Our target is a nucleoside diphosphate kinase regulator from Eubacteriales, possibly just one domain of it: MSRKIYITETDKHKLLKIIDKTKYDQPKNKEILNELEKEINRAVVIAPDQLPGDVISMNSKVLLAFGDEEEEYTLVYPEDADISQNRISVLSPIGTAILGYSEGSVIEWKVPDGIVKITVKKILFQPEASGRYDL

And here is the nanobody we start from: QVQLQESGGGLVQAGGSLRLSCVASGRISSDYIMVWFRQAPGKERKFVAAILEDYEEYAESVKGRFTISRDNAKNTVHLQMNSLKPEDTAVYYCHSRKLGRREQYWGKGTQVTVSS

Backbone model:
Amino acid sequence: MSRKIYITETDKHKLLKIIDKTKYDQPKNKEILNELEKEINRAVVIAPDQLPGDVISMNSKVLLAFGDEEEEYTLVYPEDADISQNRISVLSPIGTAILGYSEGSVIEWKVPDGIVKITVKKILFQPEASGRYDL
Amino acid sequence: QVQLQESGGGLVQAGGSLRLSCVASGRISSDYIMVWFRQAPGKERKFVAAILEDYEEYAESVKGRFTISRDNAKNTVHLQMNSLKPEDTAVYYCHSRKLGRREQYWGKGTQVTVSS
Repeated sequence: MSRKIYITETDKHKLLKIIDKTKYDQPKNKEILNELEKEINRAVVIAPDQLPGDVISMNSKVLLAFGDEEEEYTLVYPEDADISQNRISVLSPIGTAILGYSEGSVIEWKVPDGIVKITVKKILFQPEASGRYDL
Repeated sequence: QVQLQESGGGLVQAGGSLRLSCVASGRISSDYIMVWFRQAPGKERKFVAAILEDYEEYAESVKGRFTISRDNAKNTVHLQMNSLKPEDTAVYYCHSRKLGRREQYWGKGTQVTVSS
């Protein structure tokens, strides 16, 4: 999480608000949420019409590879989460790991059992690239 | 292959509590998503709660009343159900899959009946 990520003004404000509420509601997750908050505050803030189309933004649909298998995921706000349908909350371990990364990135997710490599194979839908600034 | 077995269901009065358990026959590593679903008679199976590592996710209808937890040493997932309502009556299914893999595992279900 040492690389620059890109985020829109709207998503930054929404995410910071949600993080604050979640730290209050779930104090055991406070350290993880503090790290995400730091990354969001360091992010390059870009207008929605200037966001590169190959960057994972909120409500993006992405093709992720875990080793030799690929699966589609949608990165969503917590209120829209359904991990059983691959609608992953930005506050989940996977959502936190991929937000703001570009196509072709290889992201390492550390788990107790080792390191899971996640490759961003393709962004199938990015709201900003489609003119959807109200998502 | 992973086989899942639920237990802990039963008949309980409204306002009561039950604790469901799901034991896995194979090892479930921390990158497995463990999920509880429920299915009321004549209705579609609906998401109840999920856990991935320490991340917990709940359906709005059970938030604040149900708690999912995982004991990796015992290959077990629990669902603590408090303040039960008749609307919670359903067969509860344990579900598991590893991220990025298409293989899915389902338990046979355990009946929870909440009487008014």

We number both chains sequentially, without an antibody numbering scheme. Every structure and binding effect you will meet here is computed, and none is measured.

Let's walk around the site. The target offers a hydrophobic patch made of F66, I94 and W109, beside an acidic strand carrying E69 and E71. The nanobody's CDR3 covers both, with L99 on the patch and R97 and R101 forming salt bridges to the strand. CDR2 lies against the target's L91 to P93 and its loop around I83, while CDR1 reaches W109 and D113. Each mutant is built on the best design so far, which we call the template, and compared with it.

We begin in CDR3, and the bottom line on L99V is improved predicted binding. Valine touches the target's F66, I94 and W109, just as leucine does. The gains come elsewhere: the binder's S29 now meets D113, L52 meets I94, and E53 meets P93. Perhaps the shorter side chain lets the neighbouring loops settle closer. This mutant becomes the template.

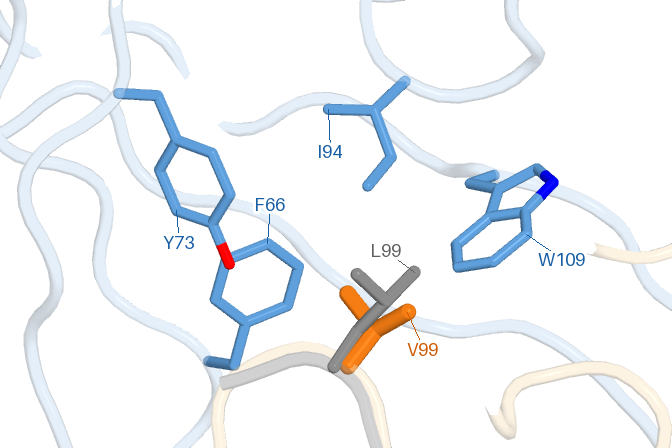
Here is L99V beside the target's F66, Y73, I94 and W109, with the old side chain in gray, the new one in orange and target residues in blue. These views use one predicted model apiece and draw its polar contacts as dashes; the description keeps to bonds found in a majority of the models.

Now take I28L/Y32W/I33V/V99L, where the modelled hold on the target is looser. Binder positions 28 and 32 make no steady contact before or after, and 33 stays on the target's I83. The restored leucine at 99 keeps I94 but misses F66 and W109, although its neighbour G100 gains backbone hydrogen bonds. Leucine is a natural suspect, but it covered that patch in the starting design, so the other mutations may share the blame. We keep the template.

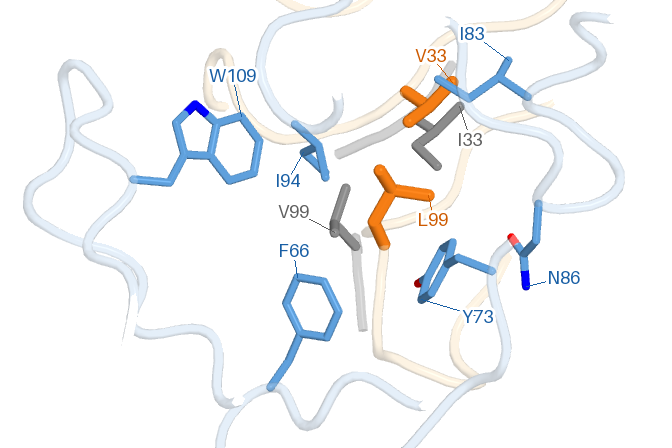
V99L and I33V appear with the target's F66, Y73, I83, N86, I94 and W109.

With D31F/L52G/Y55W/R102L, predicted affinity falls sharply. There is no reliable bound arrangement, so we can only ask what was given up. The binder's L52 sits among the target's I83, P93, I94 and W109, and glycine has no side chain to fill that space. Tryptophan may also be too big for the place Y55 occupies against S89 and L91 to P93. We can't separate these effects.

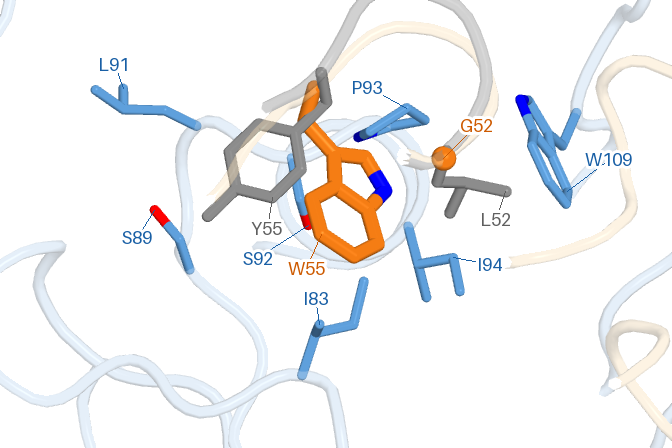
Y55W and L52G are laid onto the template's pose, near the target's I83, S89, L91 to I94 and W109.

For S29G/M34F/E53Q/R102K, the computed affinity is improved. The binder's K102 keeps the backbone hydrogen bond to the target's E69 and adds packing against E71, a suitable neighbour for lysine, while R101 gains a hydrogen bond to the backbone of F66. Yet G29 only grazes D113, Q53 gives up a hydrogen bond to W109, and F34 has no steady target contact. No single mutation can claim the gain, and the whole set goes into the template.

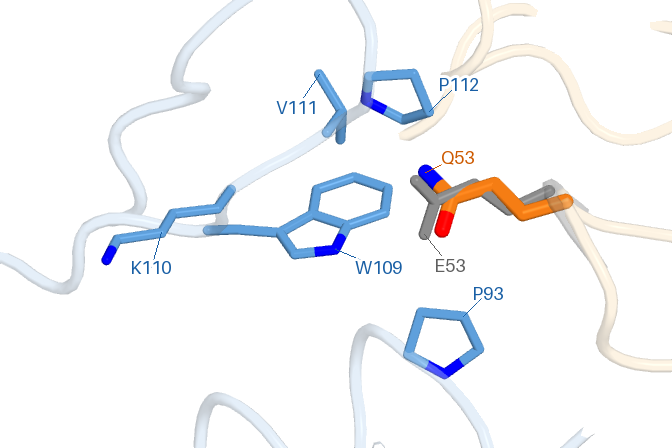
We see E53Q with the target's P93 and W109 to P112.

After R101Y, predicted binding remains comparable. Arginine forms salt bridges with the target's D68 and E69. Tyrosine gives those up, but still hydrogen-bonds to the backbone of F66 and packs against F66 and E69. So a positive charge seems dispensable here, perhaps because ring packing compensates. We stay with arginine.

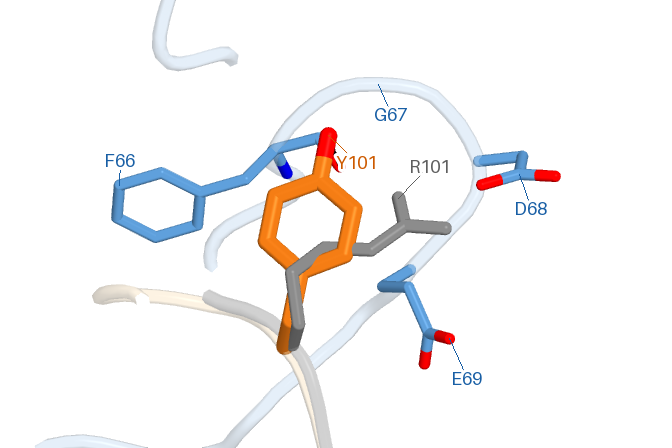
R101Y is shown alongside the target's F66 to E69.

As a result of I33V/R97K/K98R/R101H, the binder is predicted to gain affinity. Its V33 still touches the target's I83, K97 preserves the salt bridge to E71, and R98 makes no steady contact. H101 trades arginine's salt bridges for a hydrogen bond to E69, against which it still packs. Over in CDR2, L52 gains I83 and loses I94, and Q53 settles on P112. These small exchanges don't reveal which mutation helps, and we carry them all forward as the new template.

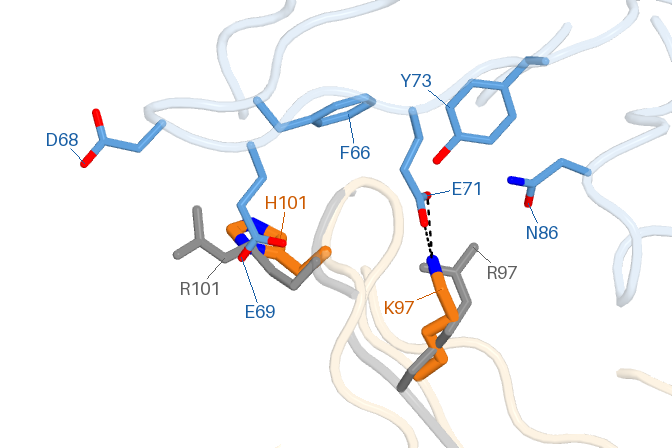
R101H and R97K are drawn with the target's F66, D68, E69, E71, Y73 and N86.

The bottom line on D54L is that predicted binding is unaffected. This CDR2 residue hydrogen-bonds to the target's N29 through its backbone, which leucine can do equally well. Added packing against K28 brings no clear benefit, so aspartate stays.

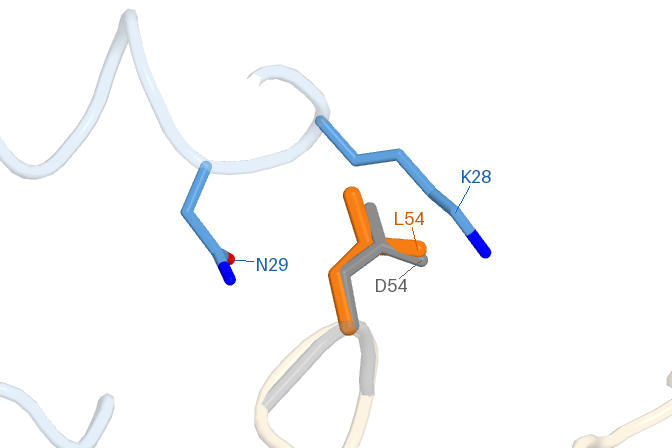
D54L appears next to the target's K28 and N29.

Change the binder's E57 to glutamine, E57Q, and the modelled hold is looser. You might expect relief, since E57 lies close to another negative charge, the target's D82. But glutamate also packs along A81 to I83 and hydrogen-bonds to the backbone of I83. Glutamine engages only A81, and the binder's L52 loses I83 as well. Apparently the fit to this loop is worth more than the repulsion costs. We keep glutamate.

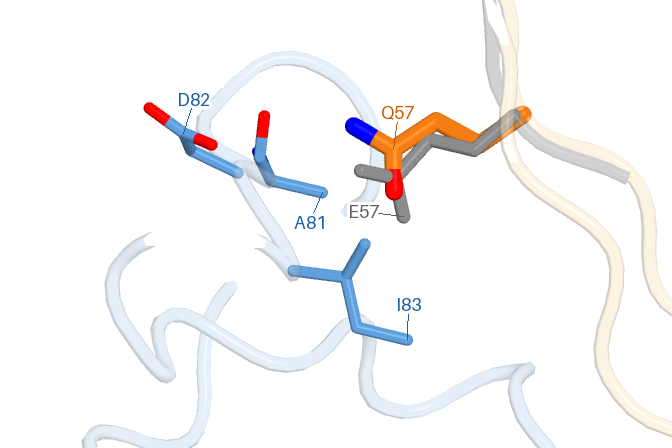
Here is E57Q with the target's A81, D82 and I83.

Through K102R we put arginine back, and predicted affinity holds steady. The backbone hydrogen bond to the target's E69 survives, while the packing on E71 goes. That suggests lysine alone did not drive the earlier gain, though the background has since changed. The template keeps K102.

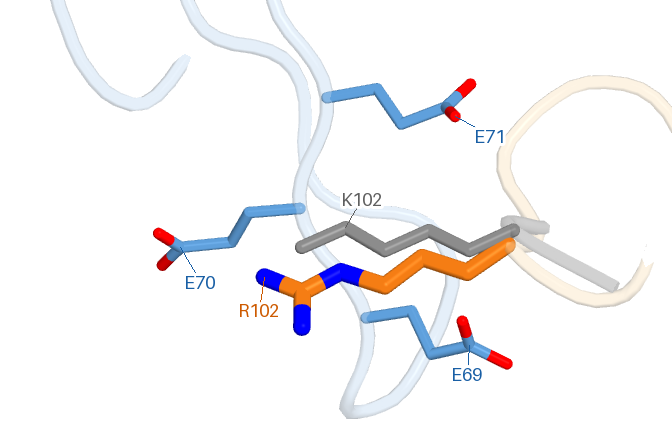
K102R is shown with the target's E69, E70 and E71.

For Y55F, the computed affinity is severely compromised. All we remove is a hydroxyl, and the ring still rests on the target's S89, L91, S92 and P93. Nearby, however, the binder's E57 loses its packing on A81 and I83. The hydroxyl may help position CDR2, but we see no hydrogen bond from it to the target, and the contacts don't fully explain so large a drop. Tyrosine stays.

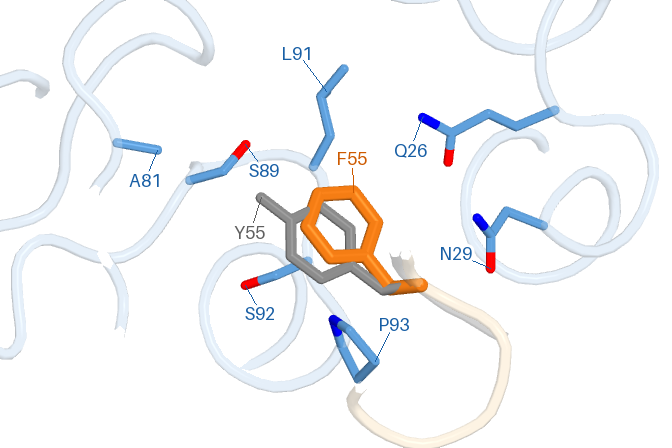
Y55F is drawn among the target's Q26, N29, A81, S89 and L91 to P93.

After G100Q, predicted binding deteriorates badly, and no trustworthy complex emerges. The binder's G100 makes a backbone hydrogen bond to the target's Y73, right beside the hydrophobic patch. Glycine can approach closely and adopt backbone angles that other residues resist, so glutamine may either crowd the surface or distort CDR3. We keep glycine.

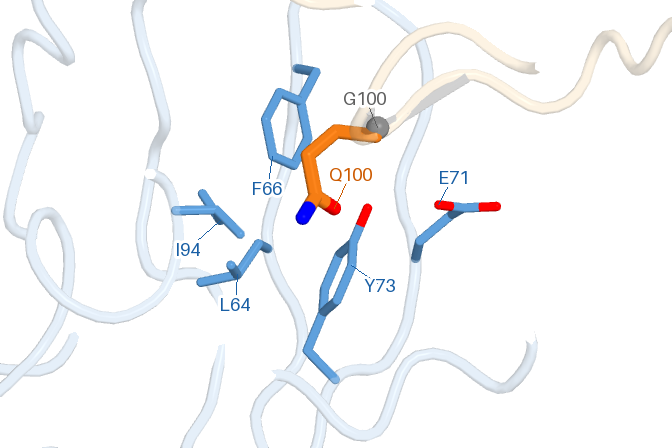
G100Q is laid onto the template's pose, with the target's L64, F66, E71, Y73 and I94.

As a result of D31L, predicted affinity is neither gained nor lost. Like aspartate, leucine touches the target's W109 and V116, and it also reaches V111. That looks like a good hydrophobic match, but elsewhere the binder's H101 loses its hydrogen bond to E69, while G100 gains one to E71. With no net advantage, we retain D31.

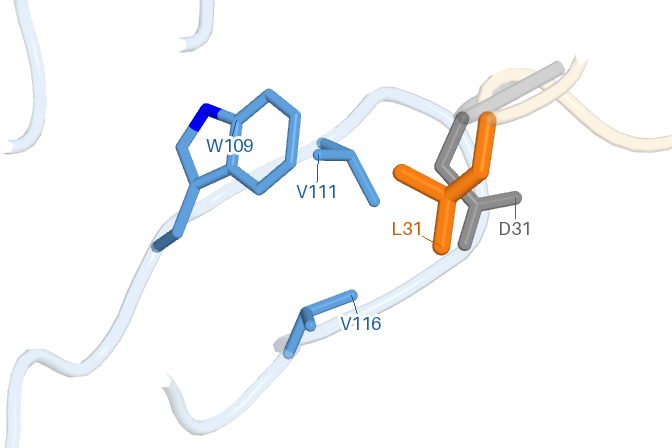
We see D31L against the target's W109, V111 and V116.

The bottom line on V33T/D54W/E57K/G100K is much poorer predicted binding. We have no dependable structure to inspect. Lysine at binder position 57 might complement the target's D82, but it removes the glutamate that fits that loop, and lysine at 100 puts a long side chain where glutamine already fared badly. Either could be enough, and the other mutations may contribute.

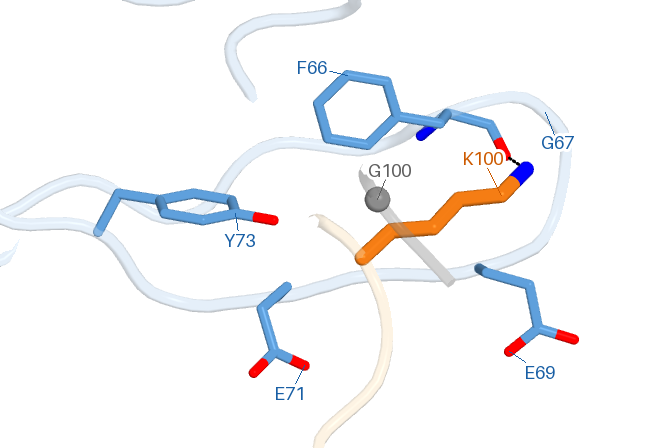
G100K appears with the target's F66, G67, E69, E71 and Y73.

Next comes A50L/D54S/H101K/K102Y, and the modelled hold is far looser. Here too the bound arrangement is uncertain. The binder's A50 just brushes the target's I83, so leucine could crowd it. Both residues facing E69 are replaced as well, although each position has tolerated another substitution. The cause remains open.

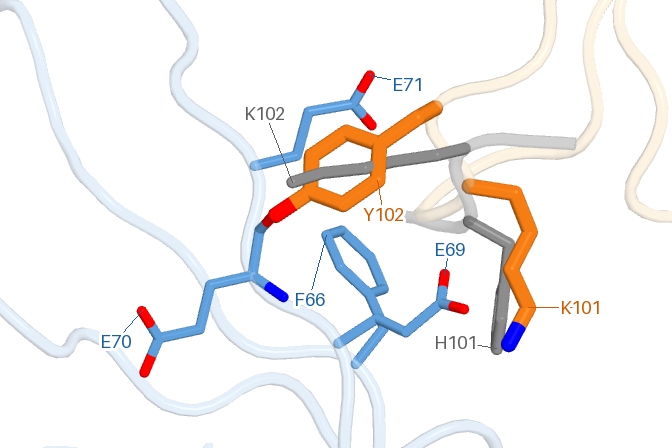
K102Y and H101K are shown with the target's F66, E69, E70 and E71.

With D31L/E56H/K97E/K102Y, predicted affinity falls steeply. No convincing complex forms, but the charges offer a clue. The binder's E56 pairs with the target's K28, and its K97 with E71. This mutant removes the acid from the first pair and makes the second acid against acid. D31L was neutral alone, so those changes are likelier culprits, along with K102Y, which we haven't seen by itself.

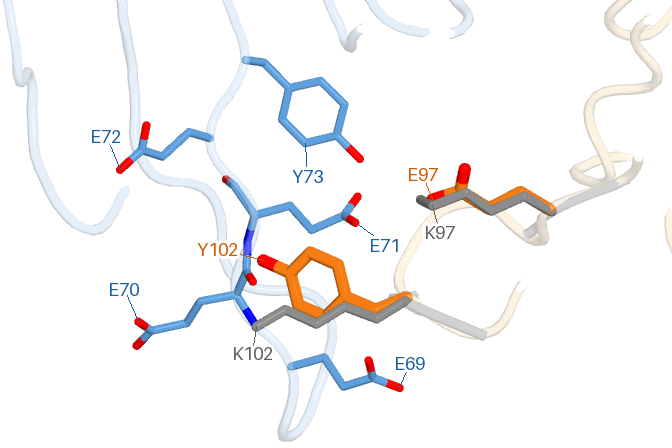
K102Y and K97E are laid onto the template's pose, beside the target's E69 to Y73.

For G29A, the computed affinity is unaltered. Alanine, like glycine, only skims the target's D113, so there seems to be room for a methyl group at this edge of CDR1. Farther off, the binder's K102 loses its packing on E71 without evident cost. The template stands.

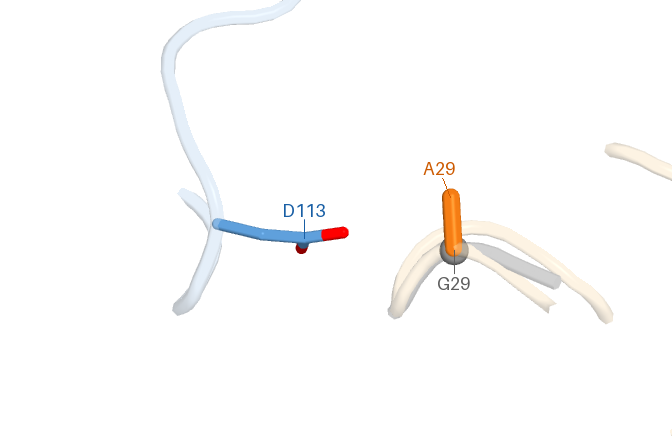
Here is G29A near the target's D113.

After G29R/S30T/V33L/G100A, predicted binding deteriorates markedly. The binder's R29 hardly reaches the target's D113, and T30 keeps a side-chain hydrogen bond to D113 but loses the backbone one. L33 still touches I83, and A100 still bonds to Y73. In CDR2, though, L52 loses I83, Q53 moves from P112 to W109, and D54 loses N29. The added bulk may shift the loops, but we can't pin that on one mutation.

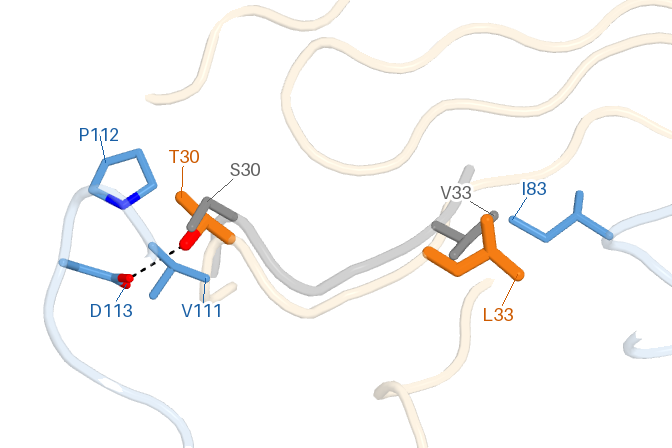
S30T and V33L are drawn with the target's I83, V111, P112 and D113.

So the best design is the template we reached with I33V/R97K/K98R/R101H, which also carries L99V and S29G/M34F/E53Q/R102K. It is predicted to bind far better than the start, with a confidently modelled interface: QVQLQESGGGLVQAGGSLRLSCVASGRIGSDYVFVWFRQAPGKERKFVAAILQDYEEYAESVKGRFTISRDNAKNTVHLQMNSLKPEDTAVYYCHSKRVGHKEQYWGKGTQVTVSS

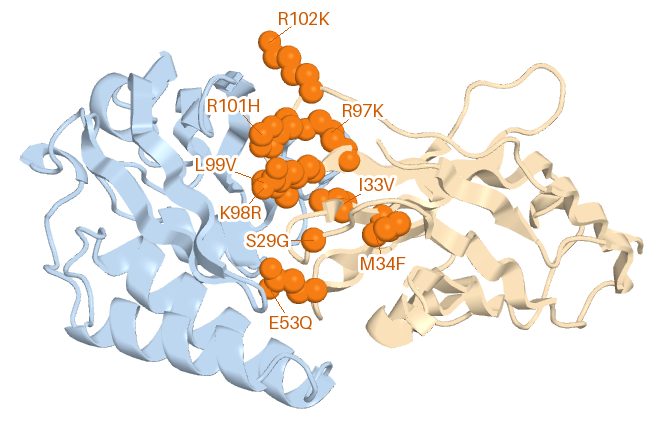
The whole final complex shows the target in pale blue, the binder in pale orange and the side chains that differ from the start as orange spheres.

What, then, does this target want? In CDR3, the predictions favor a compact hydrophobic valine at binder position 99, on the target's F66, I94 and W109, followed by glycine at 100, against Y73. They favor a positive residue at 97, opposite E71. Position 101 accommodates arginine, tyrosine or histidine, and 102 takes lysine or arginine.

In CDR2, the predictions favor tyrosine at 55, hydroxyl included, and glutamate at 57, despite the nearby D82. With less direct evidence, they support leucine at 52 and valine or isoleucine at 33 around the target's I83, glutamate at 56 opposite K28, and serine at 30 on D113. Extra hydrophobic contact at 31 or 54 brings no clear predicted gain. Avoid long side chains at 100, be wary of reversing the charge at 97, and treat even Y55F and E57Q as risky, however conservative they look.